# A nanobody against a GntR family transcriptional regulator

This site on a bacterial GntR family transcriptional regulator posed a problem of mixed chemistry: small hydrophobic patches lay among polar and charged side chains. A binder had to cover the patches without leaving buried polar groups unpaired.

Target sequence: MLPFSVTIRPGRALHDQVVFAVTKAVITGQLQPGDRFPSVRTLSQELKINPNTAQKVLTTLVERGLLEARPGIGTTVAAWRPASGAGRRAALADQIDRLVVEAKRLGLDVSDLVDAIRREWK

Starting nanobody: QVQLQESGGGLVQAGGSLRLSCAASAAIFDFYFMGWYRQAPGKERAAAAAAGAGGGGGAADSVKGRFTISRDNAKNTVYLQMNSLKPEDTAVYYCAAYDFDAAQYVYWGQGTQVTVSS

Folding the sequences together gives this model.
């Protein structure tokens, strides 16, 4: 049993979906700093993914500061902190560009995006 | 075959900056967690920074904002930007790859010397 929820959707990379699900669990407090996180083997078994994909998921999550690698022990949830300074907007720039393009393709305007964002924001 | 190769070390005056590079094969770069470590004379090897961009995973001393880690995925390279260098930053700096399955570091570079003069 995984300590976080994930719903796998076809058409998107499994790695990206798992990384997002864990990120959301940390941000919303479902995973707390210091919690033990599943091993490569447990992730591979529970998600039915090969160990290399599970390894890359853990690598990405530690690189992003959501997990902490503890040699000889395993992996734990890190004390997450928001990015600081002017770089915050730049970190999202590509994702925002993709969202705006897709929104315009669907005929939405900026107020539609703002409303949707406000609904998802805690 | 060379697995991890550090470069960019050297002599710099206190207050100066250096940027270290760690080039890795694509297989290592895409698969393992990459981090930077340093060993000062007479001391044990310690984490210099985690491989987290955006301020996450910042271990101990890098939280103060002097060292920043980044990646260039097109070049399979991890960087350590070191600003406001102090004489106590003098050390050999190592790039390393961590294997989550083994729960240990499995590749180390040979190191690059950083010397900060007063």
């Amino acid at each position: 049993m995984l300590p976080f929820s994930v719903t796998i959707r076809p058409g998107r990379a499994l790695h990206d979906q798992v990384v997002f699900a864990v990120t959301k669990a940390v941000i919303t407090g479902q995973l707390q700093p210091g919690d033990r996180f599943p091993s490569v083997r447990t992730l591979s078994q529970e998600l039915k993914i090969n160990p290399n994909t599970a390894q890359k998921v853990l690598t990405t999550l530690v690189e992003r500061g959501l997990l902490e690698a503890r040699p000889g022990i395993g992996t734990t949830v890190a004390a997450w902190r928001p990015a600081s300074g002017a770089g915050r907007r730049a970190a999202l720039a590509d994702q925002i560009d993709r969202l705006v393009v897709e929104a315009k393709r669907l005929g939405l305007d900026v107020s539609d995006l703002v409303d949707a964002i406000r609904r998802e924001w805690k | 075959q060379v697995q991890l190769q550090e470069s960019g070390g050297g002599l710099v005056q206190a207050g100066g900056s250096l940027r270290l590079s760690c080039a890795a094969s694509a297989a290592i770069f895409d698969f393992y967690f990459m981090g930077w470590y340093r060993q000062a004379p007479g001391k044990e090897r310690a984490a210099a920074a985690a491989a987290g961009a955006g301020g996450g995973g910042g271990a101990a001393d890098s939280v103060k904002g002097r060292f920043t880690i980044s990646r260039d995925n097109a070049k399979n390279t991890v960087y350590l930007q070191m600003n406001s260098l102090k004489p106590e930053d003098t050390a050999v700096y190592y790039c390393a790859a961590y294997d989550f399955d083994a729960a240990q570091y499995v590749y180390w570079g040979q190191g690059t010397q950083v010397t900060v003069s007063s």

A target helix presented Leu58 and Val62 alongside Asn52, Gln55, Thr59 and Glu63, and nearby a strand led from Ala69 into a loop at Pro71 and Gly72. Numbering is sequential along each chain, not by an antibody scheme.

All structures and effects of substitutions were computed, not measured. Each step modified the parent, the best binder up to that point.

## CDR3 and CDR1 around target Gln55

Step 1 made D101T in CDR3, where Asp101 lay against target Val40 and formed a backbone hydrogen bond with Gln55. With this substitution, predicted affinity held, and the parent was kept. Thr101 only grazed those residues, while binder Tyr98 gained packing and a hydrogen bond with target Arg70, possibly in compensation.

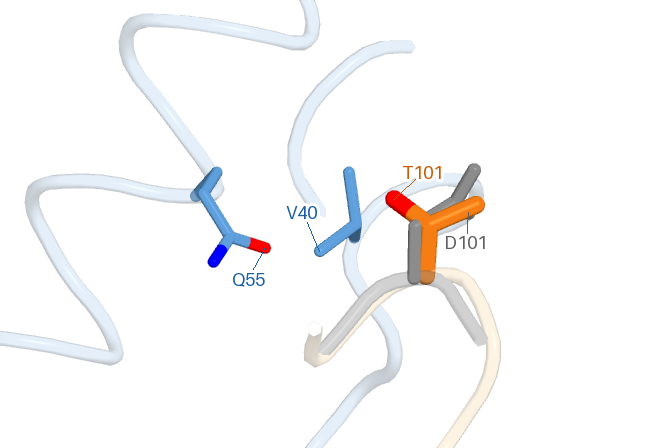
D101T near target Val40 and Gln55, with the old side chain gray, the new one orange and target residues blue. In every panel, a dashed line is a polar contact in that particular model; the discussion ignores those that don't recur across predictions.

Step 2, D99E, lengthened a CDR3 aspartate that only brushed target Gln55. It was expected to lower affinity and was dropped. The variant could not be placed reliably on the target, and the faint original contact did not explain the loss.

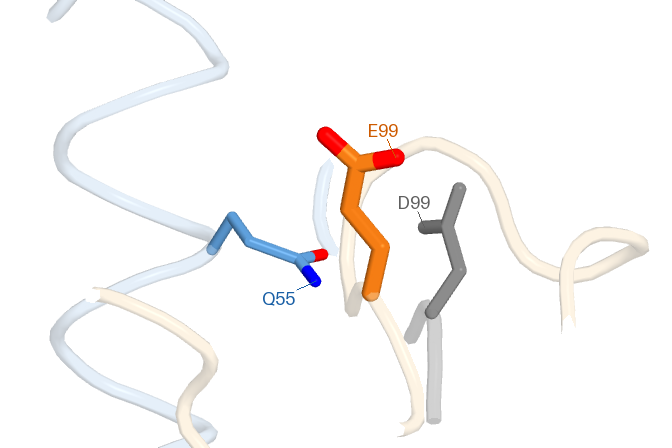
D99E overlaid on the parent's pose, beside target Gln55.

Step 3 made F31W in CDR1, where Phe31 rested on target Asn52 and Gln55 and had a backbone hydrogen bond to Thr59. Modelled affinity moved downward, so phenylalanine stayed. No dependable pose emerged; the larger indole may have been too bulky against the helix.

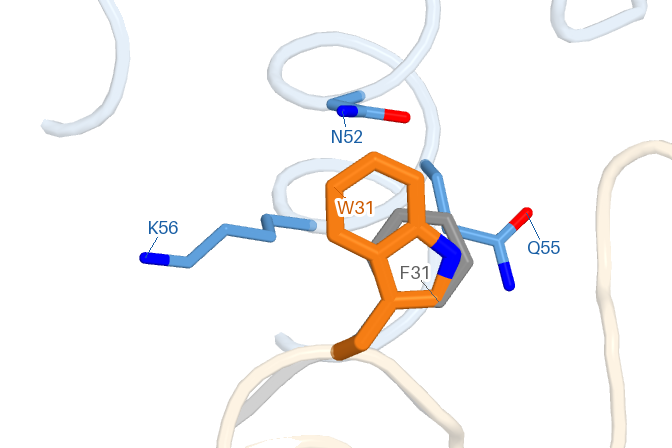
F31W overlaid on the parent's pose, with target Asn52, Gln55 and Lys56.

Step 4 paired F31L, at that same helix contact, with Y32E, replacing a tyrosine that skimmed target Gln55 and Thr59. The predicted outcome for binding was essentially no change, and the parent remained. The pose differed, however: Leu31 had no stable contact and Glu32 met target Arg36, perhaps through charge attraction. The result therefore said little about leucine in the original pose.

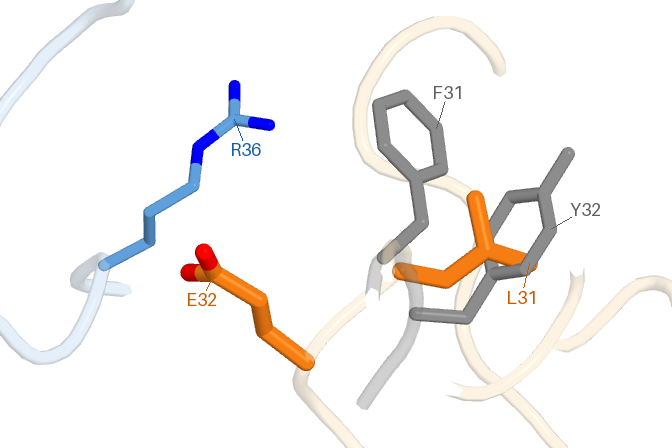
F31L and Y32E with target Arg36, the parent overlaid on the new pose.

## The flanks at target Glu63 and Pro71

Step 5, A51I, enlarged a CDR2 alanine in marginal contact with target Glu63. Predicted recognition of the target was poorer, and alanine was retained. The binding geometry was uncertain, but a branched side chain may have crowded the base of CDR2.

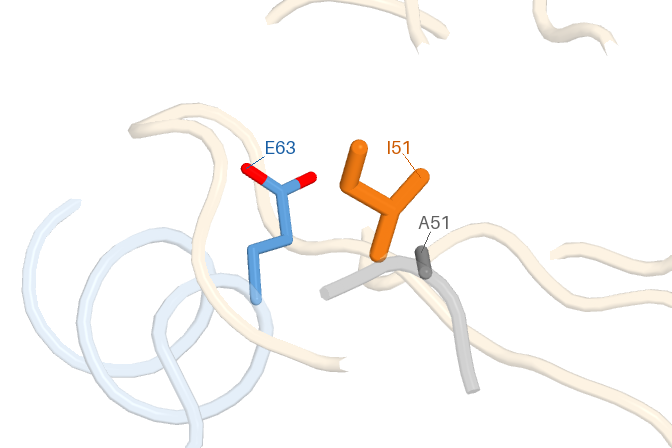
A51I overlaid on the parent's pose, near target Glu63.

Step 6, Y105N, replaced a CDR3 ring that leaned on target Pro71. The prediction for binding was a loss, so the parent stood. No reliable pose was found. Aromatic rings pack well against proline, and a small amide probably could not supply that surface.

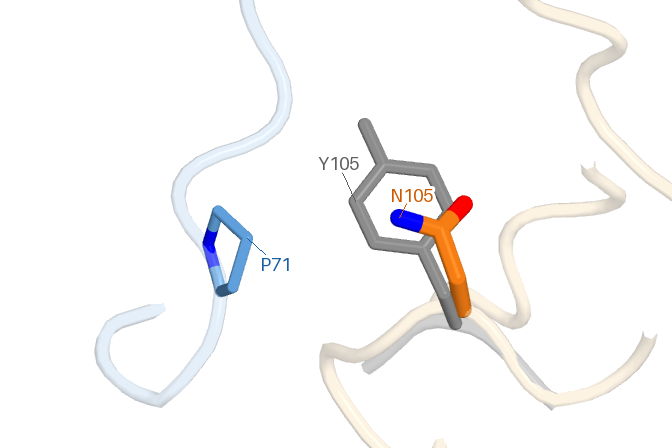
Y105N overlaid on the parent's pose, beside target Pro71.

Step 7 made A103W in CDR3, where Ala103 shared a backbone-to-backbone hydrogen bond with target Gly72. With tryptophan in place, predicted affinity fell, and it was set aside. The complex was poorly defined; such closely paired backbones may leave little room for an indole.

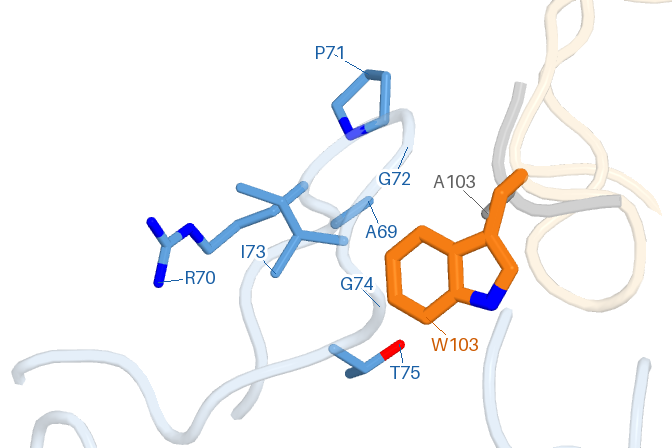
A103W overlaid on the parent's pose, with target residues Ala69 through Thr75.

Step 8, G52E, replaced a CDR2 glycine whose backbone hydrogen-bonded to that of target Glu63. It was expected to raise affinity greatly, and the variant became the parent. Glu52 itself made no lasting target contact. Instead, target Gln55 changed partners, gaining packing from binder Tyr32 and a backbone hydrogen bond from Tyr98 while losing the corresponding contacts from Phe31 and Asp101. Replacing a flexible glycine may have steadied CDR2 and reseated the binder.

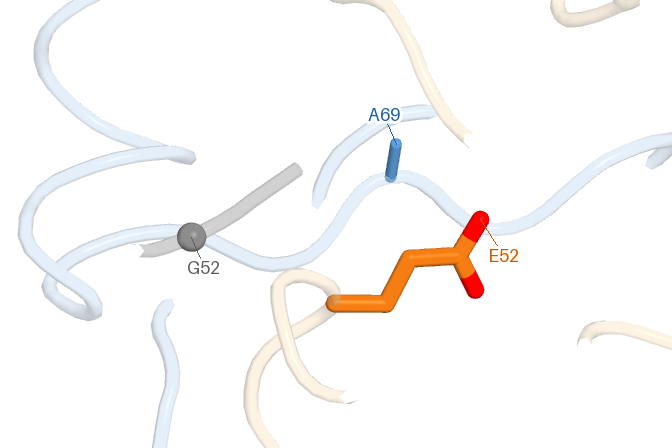
G52E with target Ala69, the earlier binder overlaid on the new pose.

## CDR3 between the target's helix and loop

Step 9 made Y98P. Tyr98 covered target Ala69 and Pro71 besides bonding to Gln55. Modelled affinity moved sharply downward, and the G52E parent was kept. No trustworthy pose remained. Proline removes both the aromatic ring and the backbone NH and restricts the loop, any of which could have mattered.

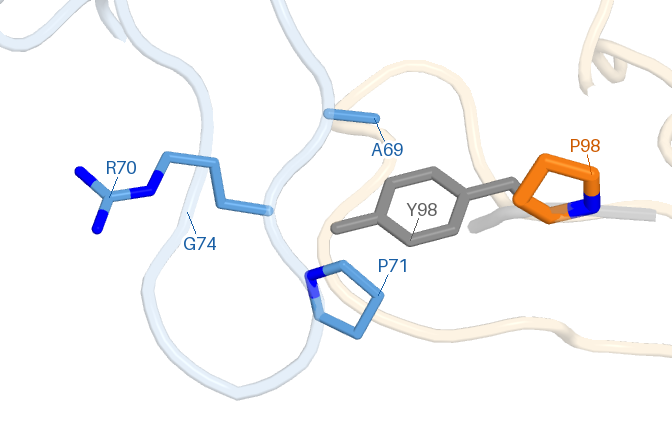
Y98P overlaid on the parent's pose, with target Ala69, Arg70, Pro71 and Gly74.

Step 10, D99N, neutralized the aspartate that brushed target Gln55. The predicted outcome for binding was a decline, so aspartate stayed. Asn99 had no persistent contact. Binder Glu52 gained a backbone bond to target Glu63, but Tyr32 lost its packing on target Gln55, and Phe33 and Tyr98 lost backbone bonds to target Thr59 and Gln55, respectively. Together with D99E, this suggested that both charge and length helped Asp99 shape CDR3.

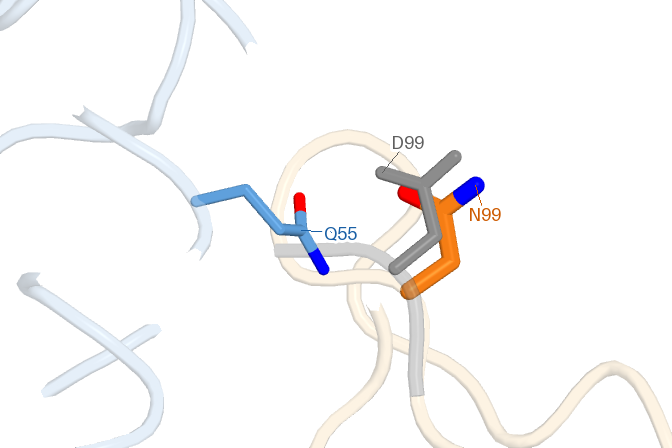
D99N beside target Gln55.

Step 11 combined A53S in CDR2 with A103F. Ala53 had no regular target partner, whereas Ala103 bonded to the backbone of target Gly72. Predicted recognition was far poorer, and neither substitution was retained. The variant had no reliable placement. Crowding at position 103 would fit the A103W result, but the serine's share could not be separated.

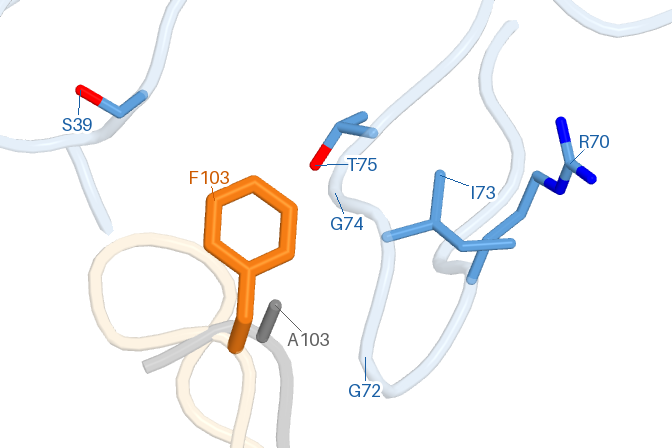
A103F overlaid on the parent's pose, with target Ser39, Arg70 and Gly72 through Thr75.

Step 12, F100G, removed a ring that contacted target Gln55, Leu58, Thr59, Val62 and Ala69, from a residue that also had a backbone hydrogen bond to Gln55. The prediction for binding was a large loss, and phenylalanine stayed. No convincing pose emerged. Glycine probably left the central hydrophobic patch uncovered and loosened the loop.

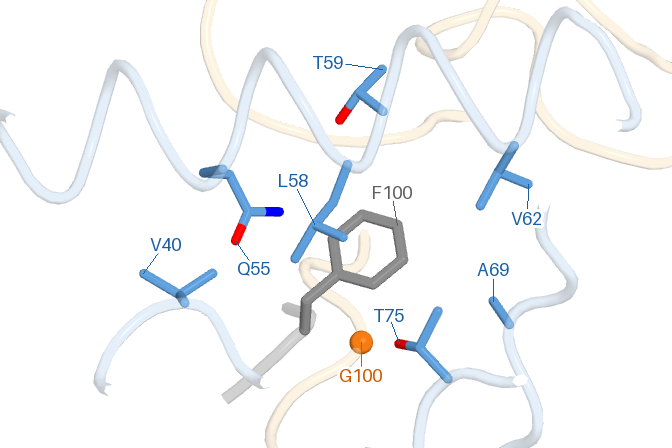
F100G overlaid on the parent's pose, with target residues including Gln55, Leu58, Thr59, Val62 and Ala69.

Step 13 combined A103N and Y105I, at the backbone bond to target Gly72 and the ring contact with Pro71. With both in the binder, predicted affinity fell steeply, and the pair was dropped. The pose was unresolved. Either added bulk at 103 or the missing ring at 105 could have been responsible.

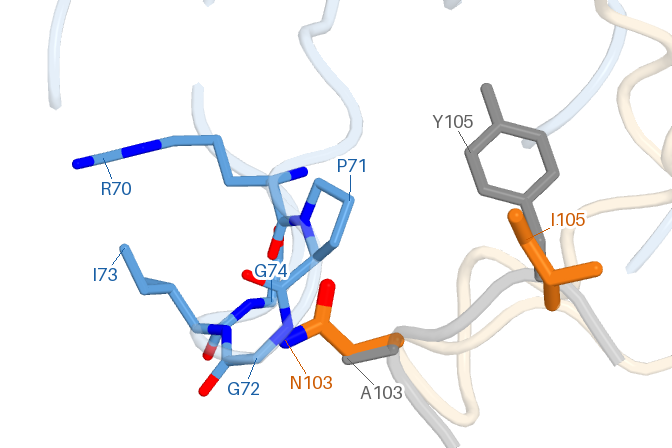
A103N and Y105I overlaid on the parent's pose, with target Arg70 through Gly74.

## The helical face and its margins

Step 14 made F31I. In this parent, Phe31 lay against target Asn52 and Lys56, with its backbone bond to Thr59. The substitution was expected to raise affinity and joined G52E in a new parent. Ile31 kept the Asn52 and Thr59 contacts and exchanged Lys56 for Gln55. A compact, beta-branched side chain may have fitted the helix better than either aromatic ring.

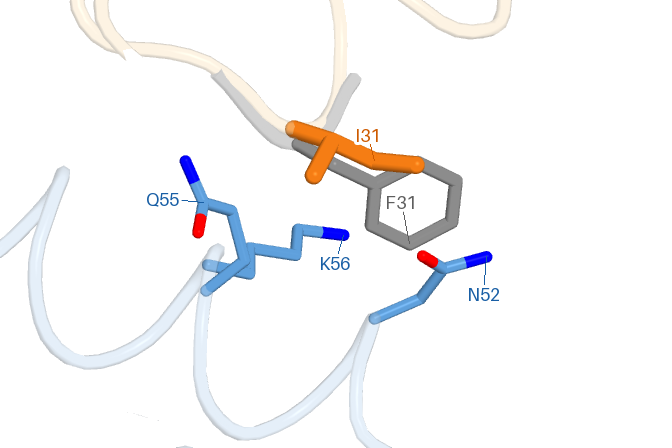
F31I with target Asn52, Gln55 and Lys56.

Step 15, D99L, put a hydrophobic residue where aspartate still only grazed target Gln55. Modelled affinity moved far downward, leaving the parent unchanged. No pose was dependable. A third unfavorable replacement strengthened the inference that Asp99 supported the loop's conformation.

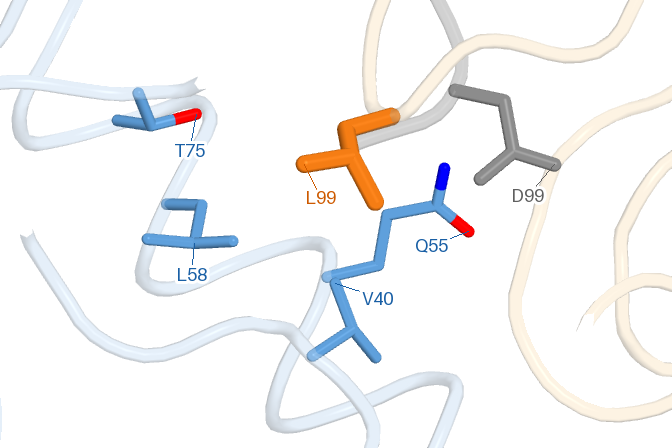
D99L with target Val40, Gln55, Leu58 and Thr75.

Step 16 paired F33Y with D101R. Phe33 in CDR1 covered target Thr59, Val62 and Glu63 and had a backbone bond to Thr59, while Asp101 touched target Val40. The predicted outcome for binding was a steep decline, and the pair was rejected. The binder could not be placed with confidence. Arginine near target Arg41 might have been repelled, though this step alone could not assign the loss.

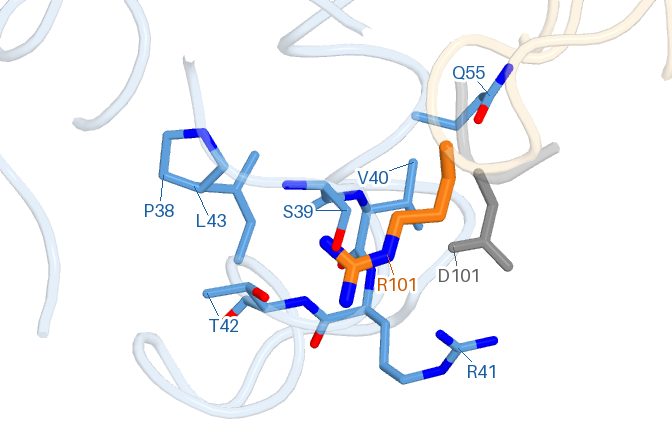
D101R overlaid on the parent's pose, with target Pro38 through Leu43 and Gln55.

Step 17, E52H, replaced a glutamate that now lightly touched target Glu63. Predicted recognition was intact, and the parent was kept. His52 found no consistent partner, suggesting that the gain from G52E had not required a negative charge.

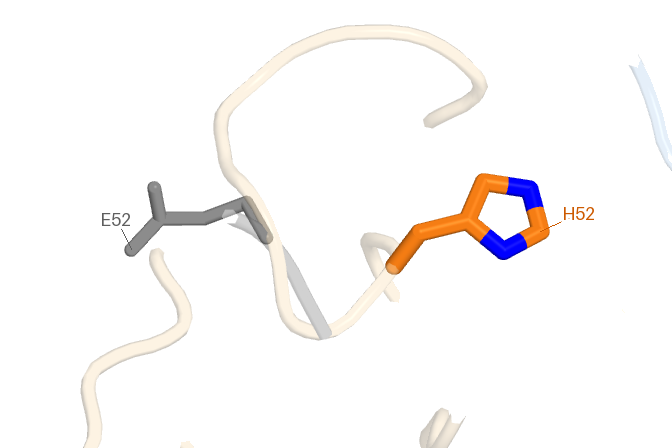
E52H with the parent overlaid on the new pose and no target residue near enough to draw.

Step 18 paired F33Y with Y105W. Phe33 lay across target Thr59, Val62 and Glu63, while Tyr105 by now only skimmed target Pro71. The prediction for binding was a gain, and both were carried forward. Tyr33 preserved the phenylalanine's contacts, Trp105 still only skimmed Pro71, and binder Ala53 regained a backbone-to-backbone hydrogen bond with target Glu63. That bond may have helped, but neither substitution could be credited alone. The tolerance of Tyr33 here pointed to D101R as the likelier problem in step 16.

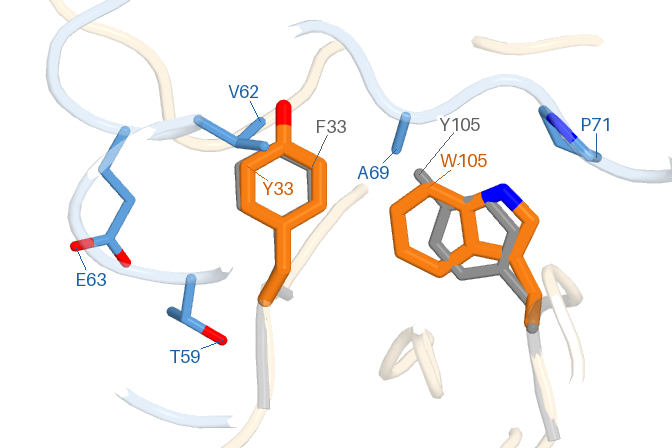
F33Y and Y105W with target Thr59, Val62, Glu63, Ala69 and Pro71.

Step 19, E52K, reversed the charge of a residue in glancing contact with target Val62 and Glu63. With lysine in place, predicted affinity held, so glutamate stayed. Lys52 made no stable contact, while binder Asp101 gained a hydrogen bond to the backbone of target Arg41. The similar results for glutamate, histidine and lysine suggested that replacing glycine mattered more than charge.

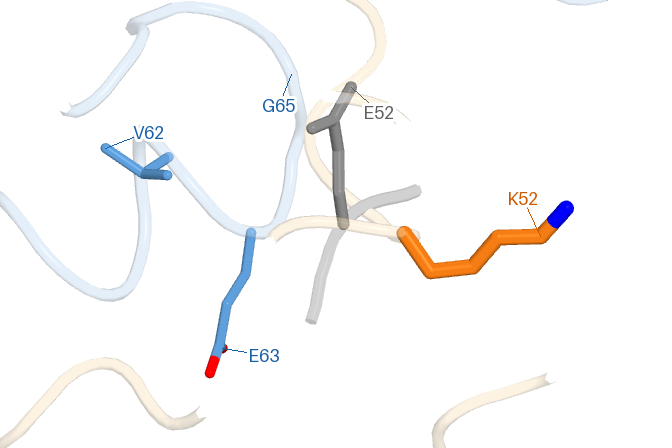
E52K near target Val62, Glu63 and Gly65.

## The whole interface

The best design came from step 18 and carried F31I, F33Y, G52E and Y105W. Its predicted binding was far better than that of the starting nanobody, although confidence in the modelled interface was only moderate.

Final nanobody: QVQLQESGGGLVQAGGSLRLSCAASAAIFDIYYMGWYRQAPGKERAAAAAAEAGGGGGAADSVKGRFTISRDNAKNTVYLQMNSLKPEDTAVYYCAAYDFDAAQWVYWGQGTQVTVSS

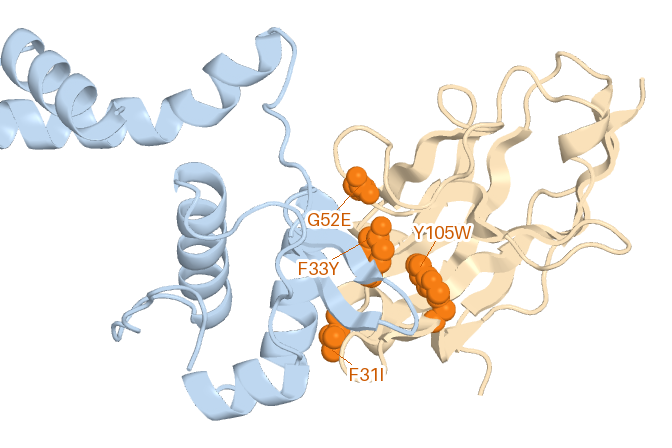
The final complex, with the target pale blue, the binder pale orange and side chains that differ from the start as orange spheres.

The predictions favored an aromatic core in CDR3: Phe100 over target Leu58, Val62 and Ala69, and Tyr98 against Ala69 and Pro71. Along the helix, they favored compact, hydrophobic isoleucine at binder position 31 and retained rings at 32 and 33. Polar recognition came largely from backbone hydrogen bonds, linking binder 31 and 33 to target Thr59, 98 and 100 to Gln55, 53 to Glu63, and 103 to Gly72. Binder framework Arg71, which was never varied, added a salt bridge to target Glu63.

Around those contacts, the predictions favored a binder with aspartate at 99, alanine at 51 and 103, an aromatic residue at 105, and a polar side chain of either charge in place of glycine at 52. They disfavored tryptophan at 31, added bulk at 51 or 103, proline at 98, loss of the ring at 100 or 105 and, less certainly, arginine at 101.